The target is a bacterial Stage 0 sporulation protein A homolog, possibly a single domain of it.

Target sequence: MESIRILMAEDDDVDAMAIQRGFREAKILNEFVRAKDGIEALEIMRGQNGHKTIAPPYVVLLDLNMPRMDGFAFLDELRQDEKLQQMVVFVLTTSKDDEDRMRAYSKCIAGYIVKSEAGKGFANLIAMLDYYWRIVILP

Starting minibinder: MKEEEEEELSEEELERRKELFREFLEMARRVLKRNKDEKELIKAAVKYLLRQLRVKLAGNNSAFKRFAEEAIEDFLEEVEEEQ

Modelled complex:
């Protein structure tokens, strides 16, 4: 177990495929697990989804604009969950609204990335997370 | 945070962990240098990860955790000194 996994909460199939392609082009070959909304994402994280699972270590890529449970509601659930409250979350979304950005940061995200402005800096953050997790698992 | 129940580290294991931590900080420095267009995003993410490490390490007086706390503090001061 040497690389982190990525749980991607994204309801749009076209966006999900584009994000994964961008990571492959940047030579980020980390395993993705796809959730189509915040409810499915929580089920997967809690081991309550009979079809998909994800084992630590992983990070969450979160779209704010999802049906049923939007990204803010997901963050609220996550930060109240004793077992999941420290999960590293990056928001990757279409929203350019400064209020959305500030609200997301108030819920303890690691970074806020507008999809149209995404660059290679995020790929470097993923590489850095591999080092981070090697330290976190030290006894 | 876990309470301290861990045994003292051997000198060799302590140095191995320190080296791993230095590698992490060096990677962070390289990322911050190379990505000027996304500097603010990367600075925020690095500060977040270091803060999380601080929480993980808090309340433990082991030699490694004291080393890590000092190294994090020095690194954060370095990051705040932008030109």

All structures and effects here come from comparing computed predictions, not from measurements.

## Variant 1

Problem: Is the V31T, N35S, L49Q variant predicted to bind worse than the starting design, the first parent sequence?

Solution: Yes, far worse, with no reliable pose. The binder's Val31 packs against target Asn124, and its Leu49 against Leu129 and Tyr132. Polar glutamine probably suits that greasy patch poorly, though no substitution is tested alone.

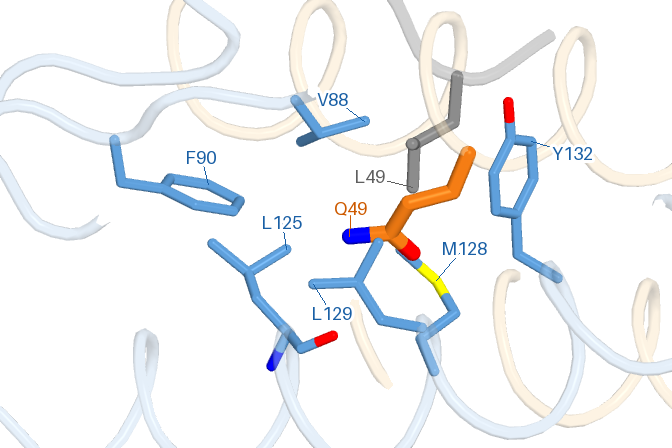
L49Q overlaid on the parent's pose near target Leu129 and Tyr132, with the old side chain gray, the new orange and target residues blue. Only one of the repeated predictions is pictured each time, with dashes for its possible hydrogen bonds; some don't hold up in repeat predictions, and the text doesn't count them.

## Variant 2

Problem: Would R16M, E23M and L53R likely compromise the binder's hold?

Solution: Yes, severely; no convincing complex is predicted. The parent's Glu23 rests on target Tyr131, and its Leu53 on Tyr132 and Ile135. Arginine may push a charge into this hydrophobic contact.

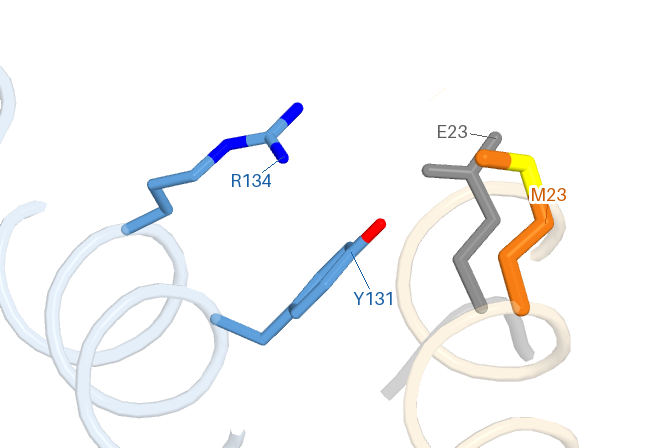
E23M overlaid on the parent's pose, beside target Tyr131 and Arg134.

## Variant 3

Problem: Is the R17K, V46A, L53I variant a stronger or weaker binder than the parent sequence?

Solution: Stronger, by prediction, and it becomes the parent sequence. Binder Lys17 hydrogen-bonds to the target backbone at Ile135 and Leu138, whereas arginine reached Pro139. Ile53 keeps leucine's contacts, and position 46 still only grazes target Met128. Binder Glu23 gains a hydrogen bond to Tyr131, but no single change can be credited.

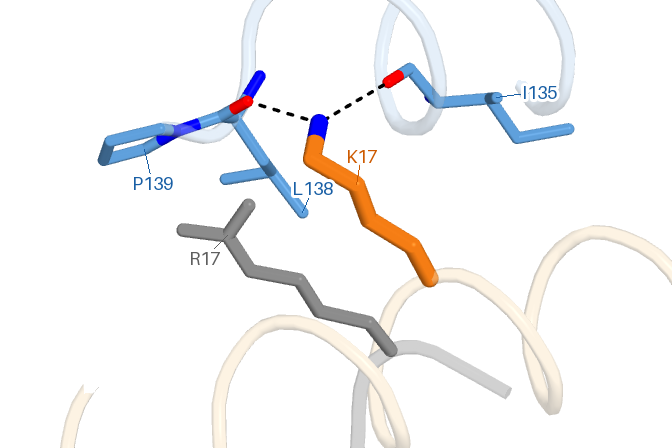
R17K beside target Ile135, Leu138 and Pro139.

## Variant 4

Problem: Would the F21E, V31M, L41E, K56L variant outcompete the parent sequence?

Solution: No, it is expected to lose badly, lacking a dependable pose. Binder Phe21 covers target Ile135, while Leu41 lies against Gly111, Ile113 and Leu125. Burying glutamates on these nonpolar surfaces is probably costly.

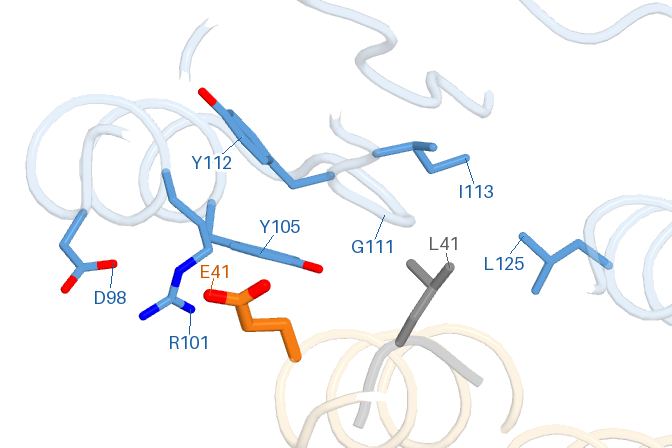
L41E overlaid on the parent's pose, near target Gly111, Ile113 and Leu125.

## Variant 5

Problem: Do K17R, E38M and K56E weaken or strengthen the binder's grip?

Solution: They weaken it greatly in the model, which cannot place the binder confidently. Arg17 was tolerated at the start, so suspicion falls elsewhere. Methionine cannot replicate binder Glu38's hydrogen bond to the target's Gly121 backbone, and K56E reverses a charge beside target Val136.

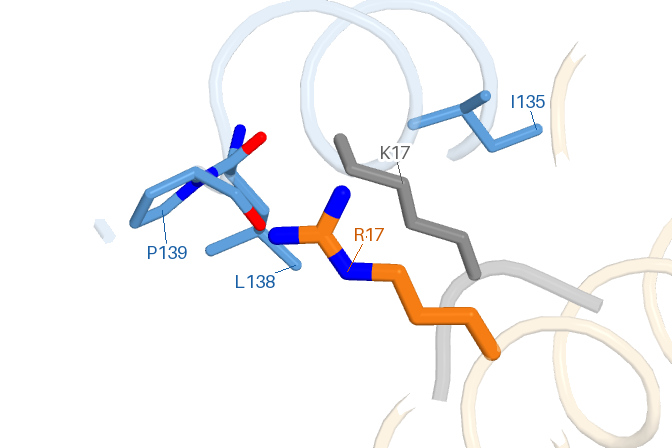
K17R overlaid on the parent's pose, near target Ile135, Leu138 and Pro139.

## Variant 6

Problem: True or false: the E38Q, A45V, V55E variant binds less tightly than the parent sequence.

Solution: False; it is predicted to bind more tightly, and all three substitutions carry forward. Binder Val45 extends alanine's contact with target Phe90 to Leu125 and Met128, plausibly filling spare hydrophobic space. Gln38 hydrogen-bonds to target Asn124 instead of Gly121, and Glu55 makes no lasting contact. Binder Asp37 also gains a salt bridge to target Lys120.

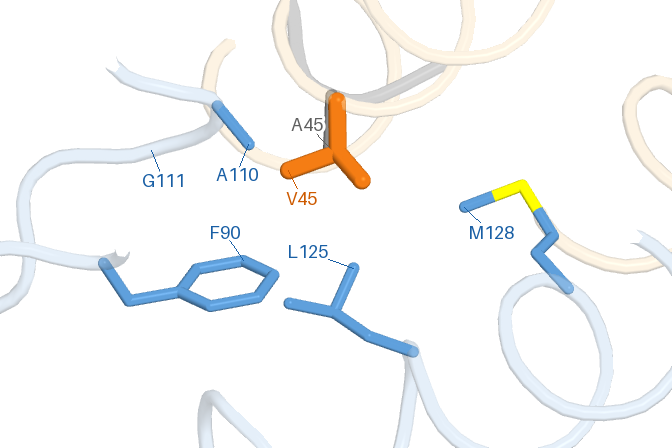
A45V among target Phe90, Leu125 and Met128.

## Variant 7

Problem: Is the F24H, V31N, Q52F variant going to bind worse?

Solution: Yes, much worse by prediction, with no settled pose. Binder Phe24 spans target Met128, Tyr131, Tyr132 and Ile135, which smaller, more polar histidine may cover poorly. Replacing binder Gln52 with a bulky ring could also crowd Tyr132.

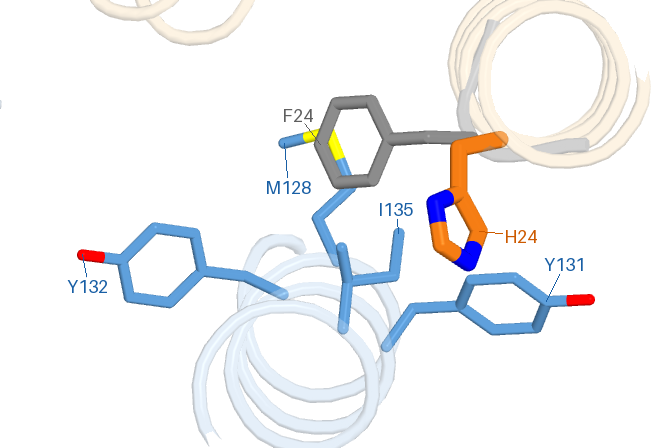
F24H overlaid on the parent's pose, against target Met128, Tyr131, Tyr132 and Ile135.

## Variant 8

Problem: Would K2S, Q52N and K56E likely compromise the hold?

Solution: Yes, drastically; the predicted placement becomes unreliable. Binder Lys2 has no steady contact, and Gln52 leans on target Tyr132. Lys56 hydrogen-bonds to the target backbone at Val136 and Leu138. Glutamate cannot donate such bonds, making K56E a suspect again.

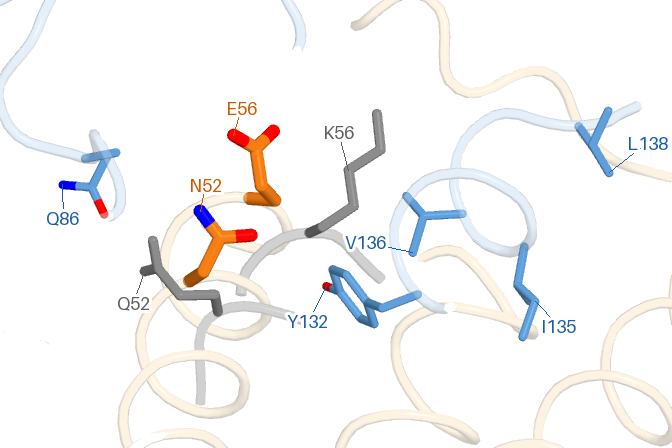
K56E and Q52N near target Gln86, Tyr132, Val136 and Leu138.

## Variant 9

Problem: Is the F24T, L41H, Y48K variant stronger or weaker than the parent sequence?

Solution: Far weaker in the model, without a credible complex. Three large packing residues on the binder change together, including Tyr48, which covers target Val88, Ile109 and Ala110. Their polar or charged replacements probably bury less hydrophobic surface.

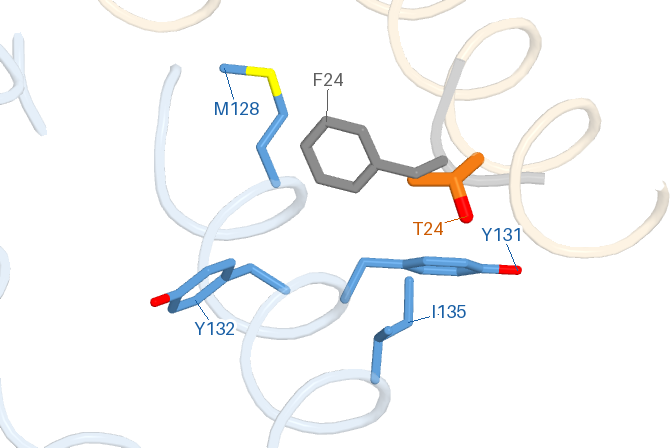
F24T overlaid on the parent's pose, facing target Met128, Tyr131, Tyr132 and Ile135.

## Variant 10

Problem: Would the A44V, A46V, L49M variant outcompete the parent sequence?

Solution: No, it is predicted to lose heavily, and its pose is uncertain. Val46 was tolerated originally. Binder Ala44 sits against target Tyr105, and Leu49 against Met128, Leu129 and Tyr132. All replacements are hydrophobic, so shape may matter, but the contacts do not settle the cause.

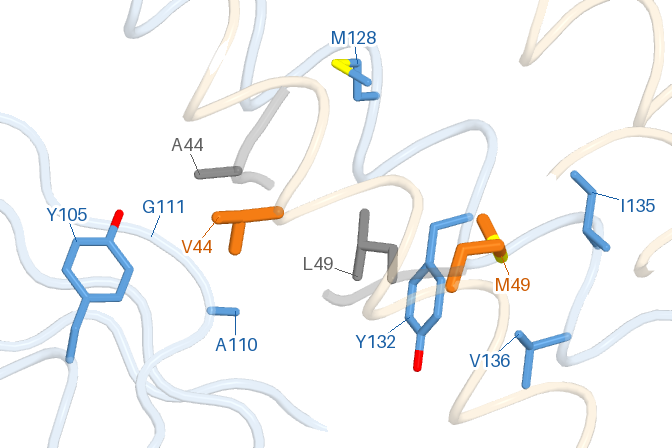
L49M and A44V near target Tyr105, Ala110, Met128 and Tyr132.

## Variant 11

Problem: Do A28V, A44S, Y48H and Q52N weaken or strengthen the grip?

Solution: They are predicted to strengthen it, giving a new parent sequence. Binder Val28 packs on target Met128, which alanine only brushed. Ser44 trades packing on Tyr105 for a hydrogen bond to the target's Ala110 backbone, and His48 lies on Cys108 and Ala110, leaving Val88 and Ile109.

Binder Asn52 adds hydrogen bonds to target Gln86 and Tyr132, so Q52N alone seems unlikely to explain variant 8. Together these gains apparently outweigh losing the salt bridge to Lys120.

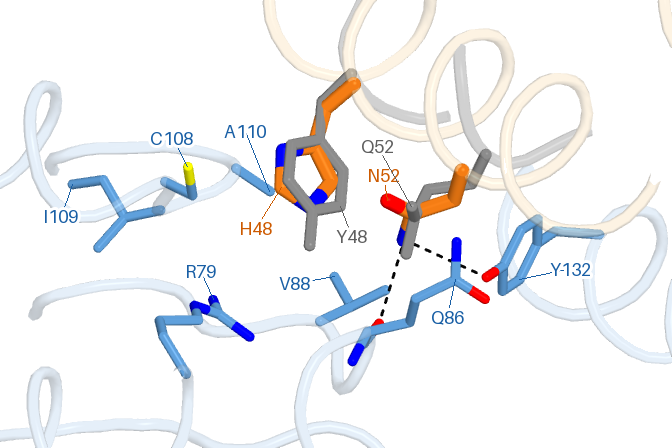
Y48H and Q52N near target Gln86, Cys108, Ala110 and Tyr132.

## Variant 12

Problem: True or false: the R16M, F21H, V45F, N52Y variant binds less tightly than the parent sequence.

Solution: True; predicted binding is far poorer, with no trustworthy pose. Phenylalanine may overfill the space binder Val45 occupies among target Phe90, Ala110, Leu125 and Met128. Tyrosine probably cannot reproduce Asn52's compact hydrogen bonding.

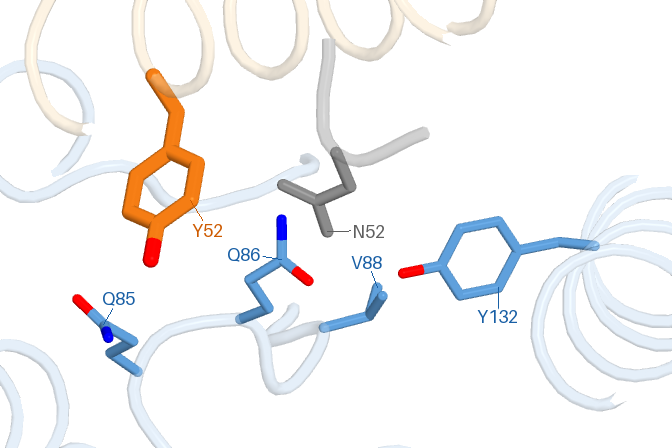
N52Y overlaid on the parent's pose, near target Gln86 and Tyr132.

## Variant 13

Problem: Is the F24E, V31Y, L41H variant going to bind worse?

Solution: Yes, far worse in the prediction, which yields no firm placement. Binder position 24 brings a charge to the target's nonpolar Met128 and Ile135, while Leu41's packing on Gly111 and Leu125 is put at risk. Tyr31 could also crowd target Asn124.

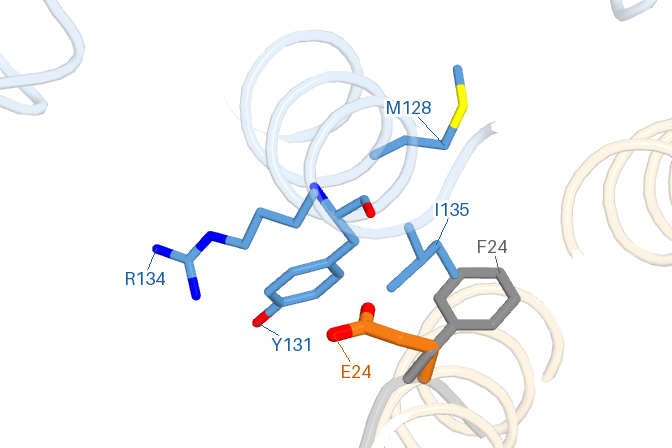
F24E beside target Met128, Tyr131, Arg134 and Ile135.

## Variant 14

Problem: Would F24M, N35H and L57V likely compromise the hold?

Solution: Yes, the predicted hold weakens, although a pose survives. Binder Met24 keeps target Tyr131 but loses Met128 and Ile135, suggesting that the broad phenylalanine ring matters. His35 forfeits asparagine's hydrogen bond to target Asn124. Val57's new packing on target Ile135 and Val136 apparently cannot compensate.

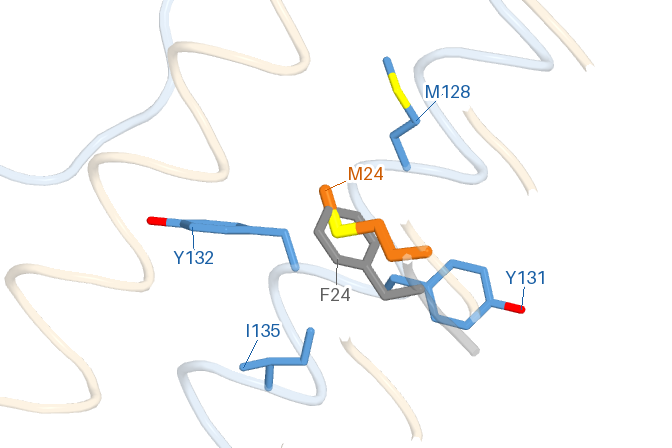
F24M facing target Met128, Tyr131, Tyr132 and Ile135.

## Variant 15

Problem: Is the L20Q, I42V, H48I variant stronger or weaker than the parent sequence?

Solution: Much weaker, by prediction. Binder Leu20 packs on target Tyr131, Arg134 and Ile135, whereas glutamine merely skims Ile135. Val42 retains target Met128, but Ile48 hardly reaches Cys108 and Ala110, where a flat ring may fit better. Binder Lys17 also loses hold of target Leu138.

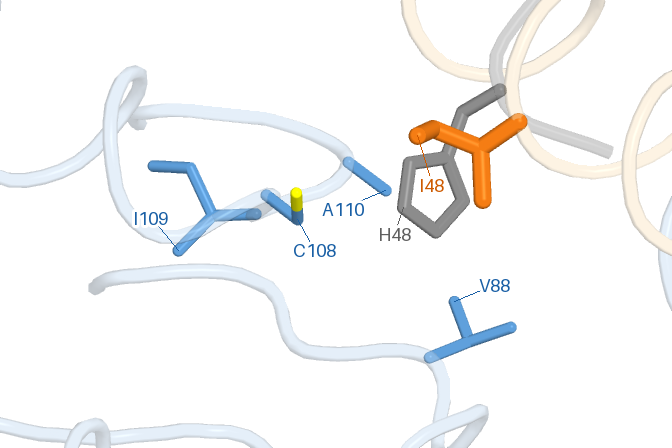
H48I near target Val88, Cys108, Ile109 and Ala110.

## Variant 16

Problem: Would the K17E, E23K, H48V variant outcompete the parent sequence?

Solution: No, it is expected to fall far behind, with no clear pose. Glutamate cannot donate binder Lys17's hydrogen bonds to the target backbone at Leu138 and Pro139. E23K reverses a charge beside target Tyr131, and position 48 again loses its ring.

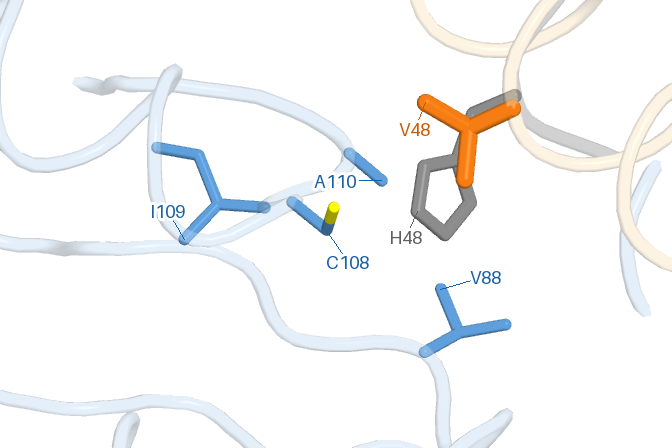
H48V overlaid on the parent's pose, near target Cys108 and Ala110.

## What the predictions favor

The best design is variant 11, predicted to bind far better than the start through a confidently modelled interface. It carries R17K, A28V, E38Q, A44S, A45V, V46A, Y48H, Q52N, L53I and V55E.

Final sequence: MKEEEEEELSEEELERKKELFREFLEMVRRVLKRNKDQKELIKSVAKHLLRNIREKLAGNNSAFKRFAEEAIEDFLEEVEEEQ

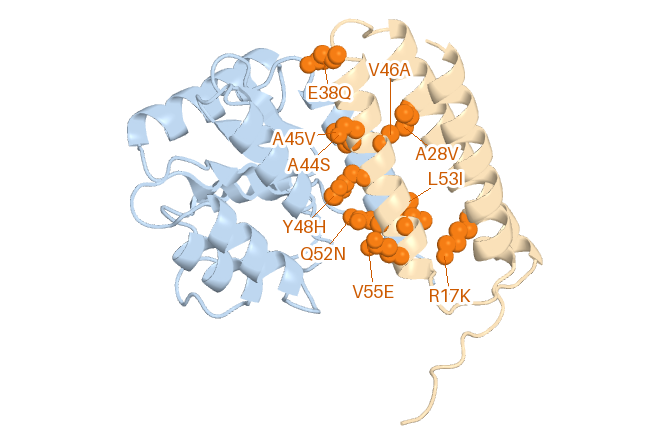
The final complex, with the target pale blue, the binder pale orange and side chains that differ from the start as orange spheres.

Since substitutions always come in groups, individual preferences are inferences. The predictions favor hydrophobic cover for the target helix from Leu125 to Ile135. The binder supplies phenylalanines at 21 and 24, leucines at 20, 41 and 49, valines at 28 and 45, and isoleucine at 53.

Around that core, they favor a positive hydrogen-bond donor at binder position 17 for the target's C-terminal backbone, and lysine at 56 beside Val136. Small polar side chains suit binder positions 35, 44 and 52, facing target Asn124, Ala110 and Gln86 respectively. An aromatic ring suits 48, over Cys108 and Ala110.

Avoid polar or charged residues in the hydrophobic core, glutamate at 17 or 56, bulky rings at 45 or 52, and losing the ring at 24 or 48.